User: The target is the medium/long-chain acyl-CoA thioesterase YigI from Actinomycetota.

Target sequence: MDRWLGDGGMPLLAAVGVTFERYGATEDPVTGWAEASWTPVPLAGNPHGLVQGGVHSVVLDAAMNFAVNAALPGRDRTQASLEMKTEWLRPARPGDALLVRGELVRAARQVAFAEGRVLSSDGTLLSRSTSTFLLHREQSATA

Starting minibinder sequence: GPDLEAMTLDEVIAYFHRLVRAGADEAEVKRTLRQIAKRADQMGNRYGEVDDESLDAIDAAFSAWVRFVQQ

This is the structural model for those sequences.
């Protein structure tokens, strides 16, 4: 899981100003989470000087993926996101100091649900996402 | 194919398993799984909680999909 820290193994995230700082998980109850700092760079901007909506989705997808993978044992991992929805509630601007958080909502053997949030420094929700993941399980990896 | 939006979750899951057992076209099987995932996301993440029975049925469908694509 430490390989996810920093740019999440995805240069695109670093290019738009994301750094994954920390993650955690528990076994009882099963939880997983990941947090990134995000200072959007001008590359993330739209023609009006606001962060492009689709960039929120990329960042939120990464945070949710990380959160689910943090909760999975051994070599188990997310295989694919089958459904994702993003809601944009307030704009972000290049240079804003943002927090991105992904959380596992619930996991079974082959399906997991996760949510993600982008927050401003004062805790205001700017965007959020949900996703349903197909999981890859190694033989006998879950107990 | 049928209008999956008009079906209940149980009906979509039953249809999914019929497609899998029949060896139906992979695109139709996947389209049906995506509808299951959409309903699961609505129940679990946005509009309420998925009960254990529904979760087990959704998980069984995802497991059947994994086996279907490995053939």
């Amino acid at each position: 899981m430490d390989r996810w820290l920093g740019d999440g193994g995805m240069p695109l995230l670093a290019a738009v100003g994301v750094t994954f700082e920390r993650y955690g998980a528990t076994e009882d109850p099963v939880t997983g989470w990941a947090e990134a700092s995000w200072t959007p760079v001008p590359l993330a901007g739209n023609p009006h000087g606001l962060v492009q909506g689709g960039v929120h989705s990329v960042v939120l997808d990464a945070a949710m993926n990380f959160a689910v993978n943090a909760a999975l044992p051994g070599r188990d991992r997310t295989q694919a996101s089958l459904e994702m929805k993003t809601e944009w509630l307030r704009p972000a601007r290049p240079g804003d100091a943002l927090l991105v958080r992904g959380e596992l909502v619930r996991a079974a053997r082959q399906v997991a649900f996760a949510e993600g949030r982008v927050l401003s420094s004062d805790g205001t929700l700017l965007s959020r996402s949900t996703s349903t993941f197909l999981l890859h399980r190694e033989q006998s990896a879950t107990a | 194919g049928p209008d999956l939006e008009a079906m209940t979750l149980d009906e979509v899951i039953a249809y999914f398993h019929r497609l899998v057992r029949a060896g139906a076209d992979e695109a139709e099987v996947k389209r049906t799984l995506r509808q299951i995932a959409k309903r699961a996301d609505q129940m679990g993440n946005r509009y309420g909680e998925v009960d254990d029975e529904s979760l087990d049925a959704i998980d069984a469908a995802f497991s059947a999909w994994v086996r279907f694509v490995q053939q």

All structures and outcomes here are computed predictions, judged at the interface, rather than measurements.

What does Tyr47Gln in the binder do?

Advisor: It scores about level with the parent sequence, meaning the best design so far, and is not kept. Neither tyrosine nor glutamine at this helix 2 position makes lasting contact with the target, which probably explains the indifference.

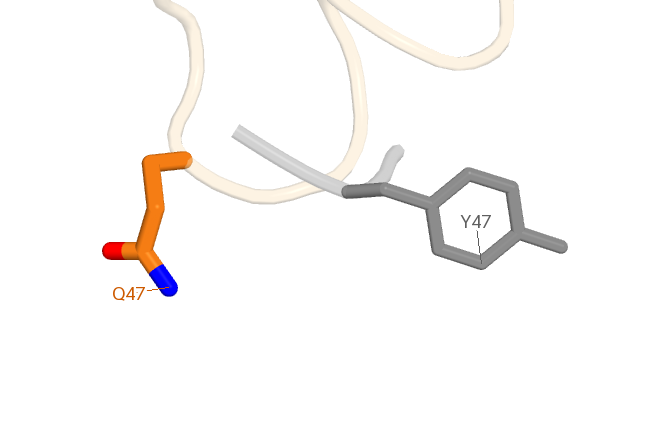
Tyr47Gln is shown with the old side chain gray and the new one orange; target residues, blue in close-ups, are too distant to appear. Dashes in these pictures mark polar contacts in a single prediction; the text follows the consensus of the predictions, so the two can differ.

User: What about Asp59Thr?

Advisor: The mutant is predicted to bind far more weakly. In helix 3, Asp59 rests against the target's Ala108, Arg109 and Val111 and hydrogen-bonds to the backbone of Arg109, Gln110 and Val111. With threonine, the binder cannot be placed reliably. A carboxylate can accept hydrogen bonds from neighboring backbone amides at once, which a hydroxyl probably cannot match.

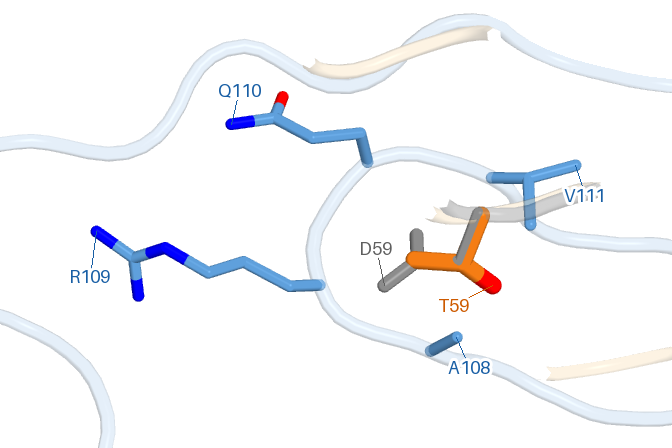
Asp59Thr is overlaid on the parent's pose beside target Ala108, Arg109, Gln110 and Val111.

User: And Phe62Thr?

Advisor: The modelled interaction gets much weaker. Phe62, also in helix 3, lies against target Leu82, Gln110, Val111, Thr132 and Leu134. The mutant's position is uncertain, but a small polar side chain seems a poor cover for this largely hydrophobic patch.

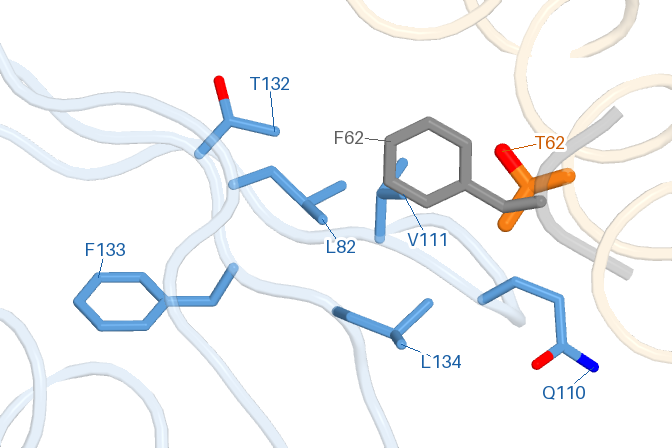
Phe62Thr is shown with target Leu82, Gln110, Val111, Thr132 and Leu134.

User: How does Val50Trp fare?

Advisor: It is predicted to be tolerated, with no real gain, so valine stays. In the binder's loop, Val50 touches target Phe113, and its backbone hydrogen-bonds to target Arg106. Tryptophan touches both but loses that bond, while binder Asp41 loses contact with target Glu83. The larger ring may roughly offset these losses.

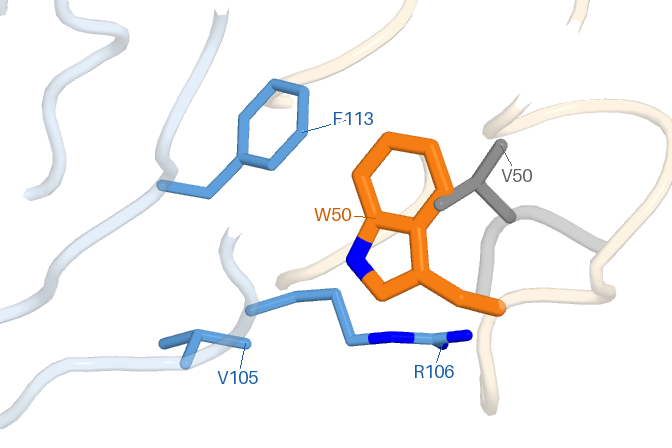
Val50Trp is shown near target Val105, Arg106 and Phe113.

User: What happens with Asp59Ala?

Advisor: It scores far below the parent sequence, and no dependable bound arrangement emerges. Alanine's methyl group cannot hydrogen-bond to the target backbone from Arg109 to Val111, which again suggests that the aspartate anchors helix 3 there.

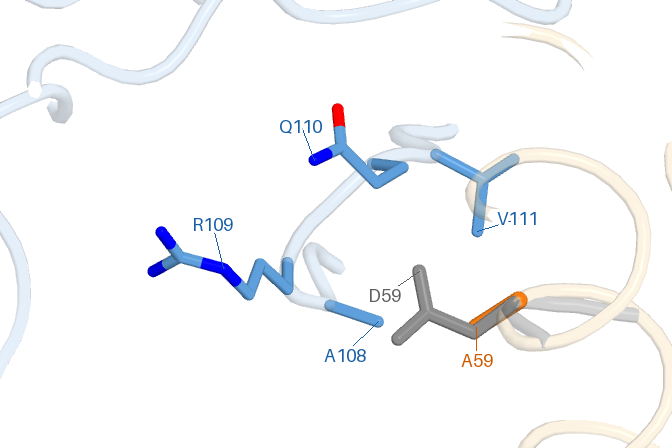
Asp59Ala is overlaid on the parent's pose next to target Ala108 through Val111.

User: What does Ala40Phe do?

Advisor: This replacement is predicted to be damaging. Ala40 in helix 2 sits against target Phe113, and with phenylalanine the binder's placement becomes doubtful. Aromatic rings can pair well, but the helix probably passes too close to the target to fit another here.

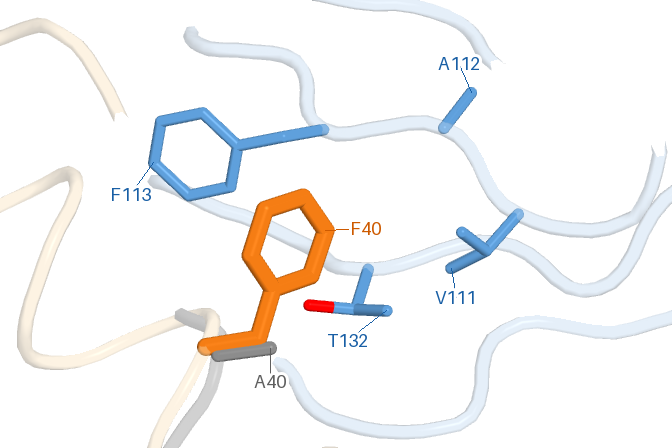
Ala40Phe is shown with target Val111, Ala112, Phe113 and Thr132.

User: And Asn45Ile?

Advisor: The modelled interaction is essentially unchanged, and the replacement is not kept. Asn45 in helix 2 touches target Phe113 and Thr130 and hydrogen-bonds to the backbone of Ser131. Isoleucine retains only the Phe113 contact, and binder Asp41 stops packing against target Glu83 while lying near its like charge. The contacts do not explain why this costs so little.

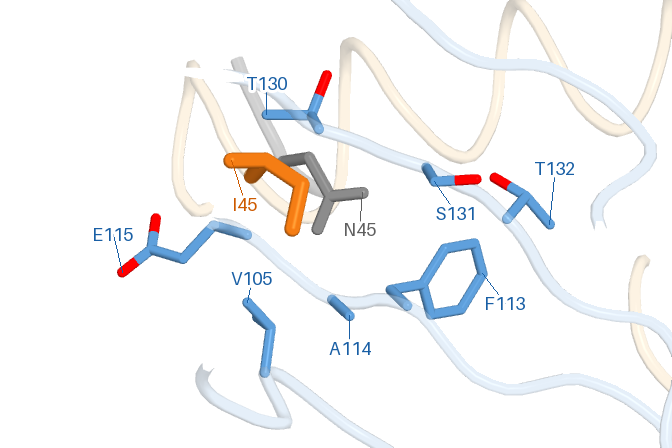
Asn45Ile is shown among target residues including Phe113, Thr130 and Ser131.

User: How about Leu55Glu?

Advisor: Predicted binding is far weaker. Leu55 in helix 3 nestles against target Arg106, Ala108 and Phe113, whereas the mutant has no well-defined fit. Glutamate could in principle pair with the arginine, but putting a charge against alanine and phenylalanine likely costs more than that would return.

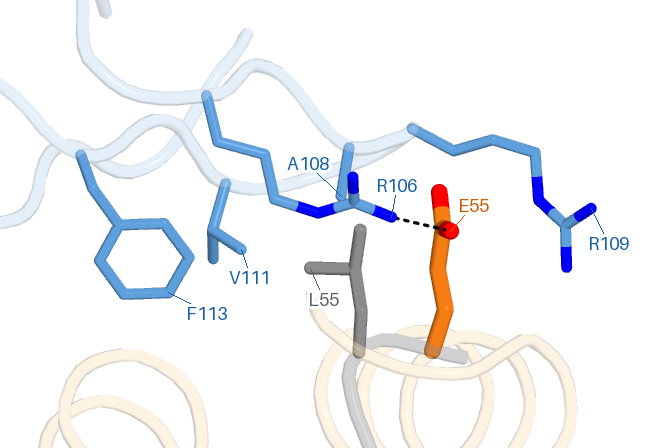
Leu55Glu is shown with target Arg106, Ala108, Arg109, Val111 and Phe113.

User: What is the effect of Ala37Tyr?

Advisor: It is predicted to be severely damaging. Ala37 in helix 2 tucks against target Leu82 and Thr132. The mutant gives no trustworthy complex, plausibly because a tyrosine ring cannot fit a space suited to a methyl group.

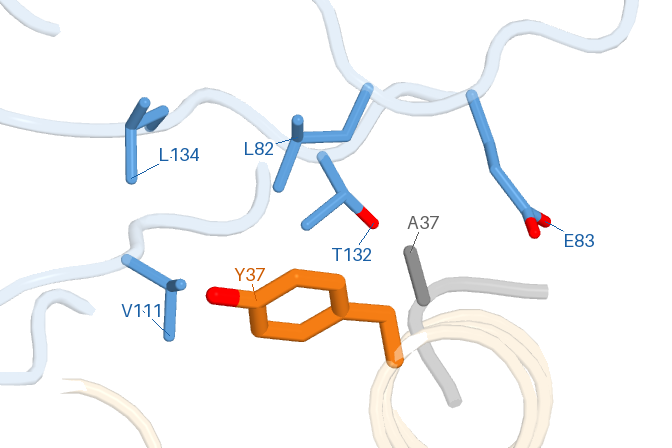
Ala37Tyr is shown with target Leu82, Glu83, Val111, Thr132 and Leu134.

User: And Phe62Tyr?

Advisor: The mutant scores below the parent sequence, and its docking is uncertain. Tyrosine preserves the ring that meets target Leu82, Val111 and Leu134, but its added hydroxyl may crowd the patch or be buried without a partner.

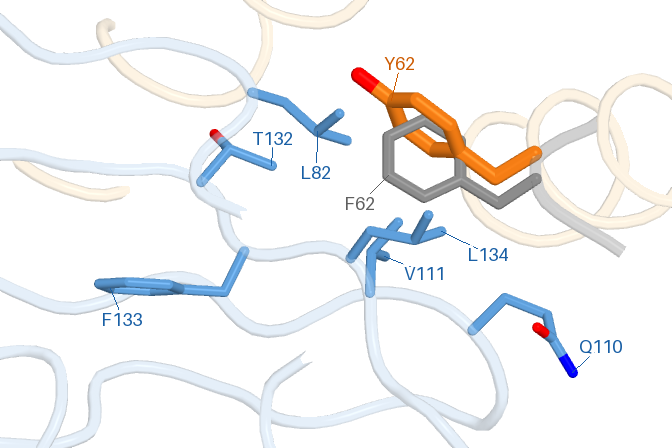
Phe62Tyr is shown beside target Leu82, Gln110, Val111, Thr132 and Leu134.

User: What about Ala37Ser?

Advisor: The modelled interaction gets weaker, though less drastically than with tyrosine. No reliable placement shows what becomes of alanine's contacts with target Leu82 and Thr132. Serine adds only a hydroxyl, so this site appears sensitive to polarity as well as bulk.

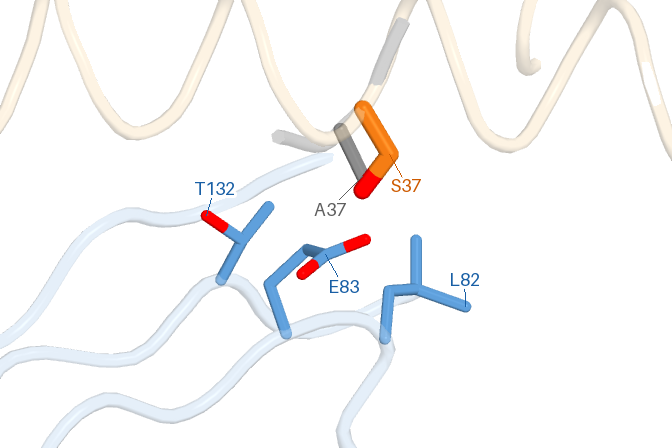
Ala37Ser is shown with target Leu82, Glu83 and Thr132.

User: How does Asp41Asn fare?

Advisor: It is predicted to bind more tightly and becomes the parent sequence. In helix 2, Asp41 touches target Glu83 and hydrogen-bonds to Thr130 and Thr132. Asparagine keeps the Glu83 contact and Thr130 bond, packs against target Thr130 and Ser131, and bonds to the Ser131 backbone, while its own backbone bonds to Thr132. Elsewhere, binder Leu55 loses contact with target Arg106. The neutral amide probably helps by removing a negative charge beside Glu83 and supplying a hydrogen-bond donor.

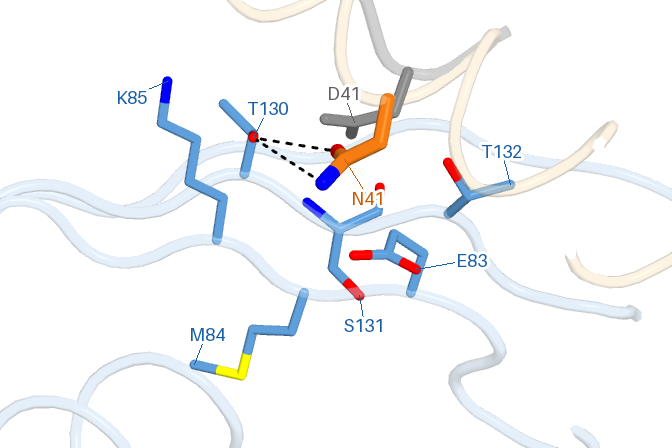
Asp41Asn is shown with target Glu83, Lys85, Thr130, Ser131 and Thr132.

User: What does Phe62Ala do to this parent sequence?

Advisor: It weakens the modelled interaction. Alanine reaches only target Gln110, giving up Leu82, Val111, Thr132 and Leu134. Binder Tyr47 now touches target Thr130, but binder Asn41 loses its hold on target Ser131, and the backbone of binder Ala37 loses a hydrogen bond to target Thr132. Uncovering the hydrophobic patch is the likely cost, and it seems to unsettle helix 2 as well.

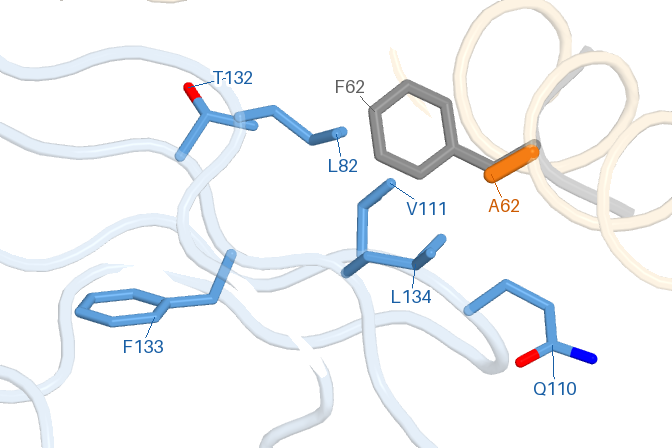
Phe62Ala is shown near target Leu82, Gln110, Val111, Thr132 and Leu134.

User: And Phe62Gln?

Advisor: This mutant scores far below the parent sequence, with no convincing bound position. A flexible polar amide is probably a poor substitute for a ring against target Leu82, Val111 and Leu134. Like threonine, it may add the cost of burying a polar group to that of losing the ring.

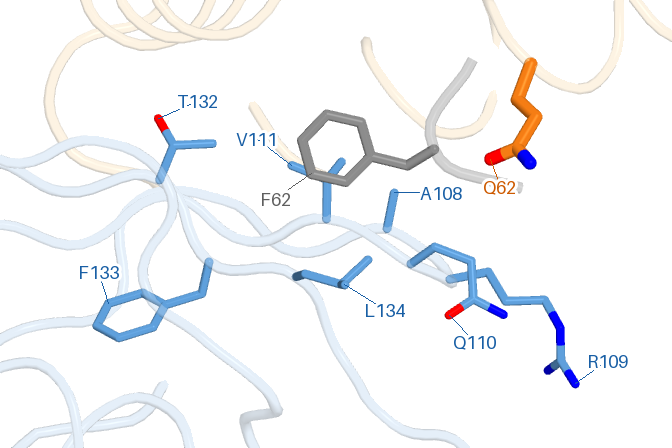
Phe62Gln is overlaid on the parent's pose near target Gln110, Val111, Thr132 and Leu134.

User: What happens with Ala40Gly?

Advisor: It is predicted to be advantageous and joins Asp41Asn in the parent sequence. Where alanine rests on target Phe113, glycine only grazes Phe113 and Thr132, and the backbone of binder Asn41 loses its bond to Thr132. These contacts do not account for the gain. Relief of crowding is one possibility, consistent with the result for phenylalanine here.

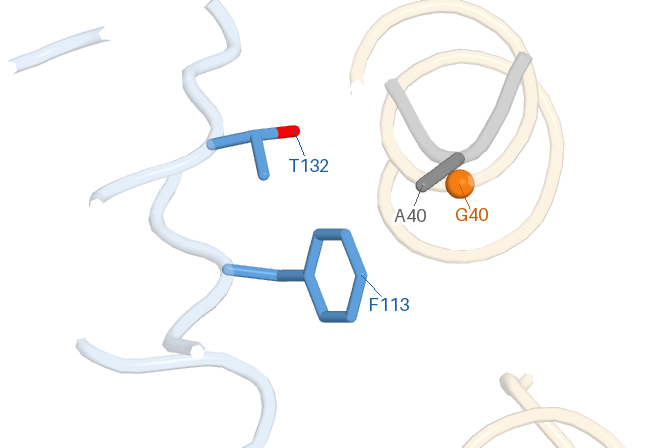
Ala40Gly is shown with target Phe113 and Thr132.

User: How about Gly44Val?

Advisor: The modelled interaction gets much stronger, and the replacement is carried forward. Gly44 in helix 2 has no consistent target contact, whereas valine reaches target Val105, Phe113 and Thr130. Its branched hydrophobic side chain probably fills an empty space over these strands. Binder Asn45 also leaves target Thr130 to touch Lys85 and hydrogen-bond to Glu87, while binder Asn41 loses its contacts with target Ser131.

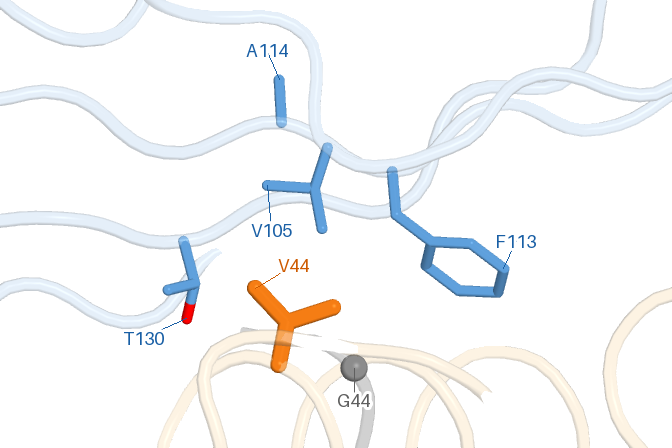
Gly44Val is shown with target Val105, Phe113, Ala114 and Thr130.

User: What does Asn45Gln do?

Advisor: It scores about the same as the parent sequence, so asparagine stays. Glutamine still touches target Lys85 but trades the hydrogen bond to Glu87 for packing and a bond with Thr130. Binder Asn41 regains its contacts with target Ser131. The two polar arrangements appear roughly equivalent.

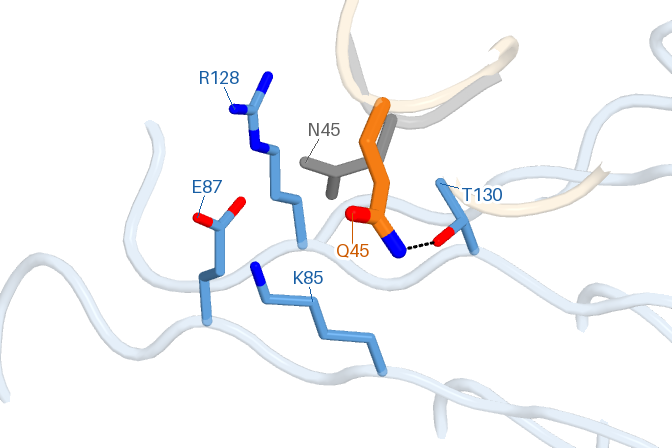
Asn45Gln is shown with target Lys85, Glu87, Arg128 and Thr130.

User: And Asp59Ser?

Advisor: The mutant is predicted to bind much more weakly. Serine hydrogen-bonds only to the backbone of target Gln110, losing aspartate's bonds to Arg109 and Val111 and its packing. Helix 2 contacts change too: binder Ala37 and Val44 lose target Leu82 and Thr130 respectively, binder Asn41 swaps packing for a hydrogen bond with target Glu83, and binder Asn45 touches Thr130. Like threonine and alanine, serine apparently cannot grip this stretch of target backbone as the carboxylate does.

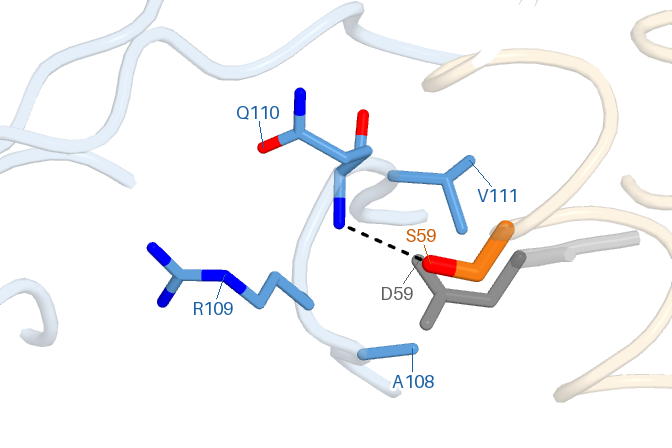
Asp59Ser is shown with target Ala108, Arg109, Gln110 and Val111.

User: Which design comes out best overall?

Advisor: It is Ala40Gly+Asp41Asn+Gly44Val, which scores far above the starting design and has a confidently predicted interface.

Final sequence: GPDLEAMTLDEVIAYFHRLVRAGADEAEVKRTLRQIAKRGNQMVNRYGEVDDESLDAIDAAFSAWVRFVQQ

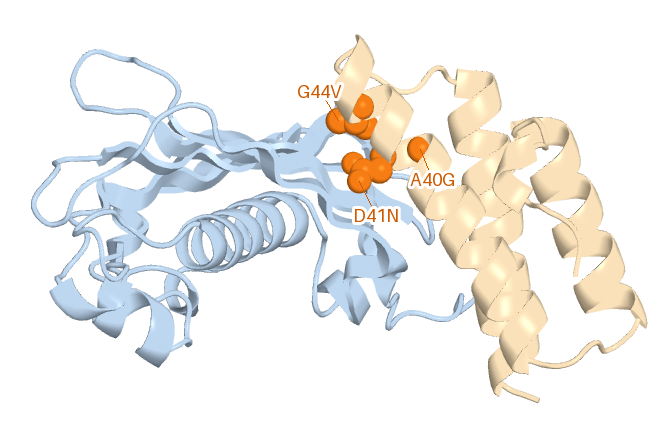
The whole complex shows the target in pale blue and the binder in pale orange, with orange spheres marking Ala40Gly+Asp41Asn+Gly44Val.

User: What does this target want from a binder?

Advisor: The predictions favor two helices laid across the target's strands, combining hydrophobic packing with well-placed hydrogen bonds. On binder helix 3, they favor the Asp59 carboxylate against the target backbone from Arg109 to Val111, the plain aromatic ring of Phe62 over target Leu82, Val111 and Leu134, and hydrophobic Leu55 beside target Ala108 and Phe113. They disfavor small neutral residues at 59, a smaller or more polar residue at 62, even tyrosine, and glutamate at 55.

On binder helix 2, the predictions favor matching side-chain size to the available room: small, nonpolar alanine at 37, glycine at 40, and valine at 44 to reach target Val105, Phe113 and Thr130. At 41, beside target Glu83, they prefer a neutral amide to a carboxylate. Binder positions 45, 47 and 50 tolerate the replacements tried without a predicted gain. The choices the predictions advise against on this helix are bulky rings at 37 or 40 and even a small hydroxyl at 37.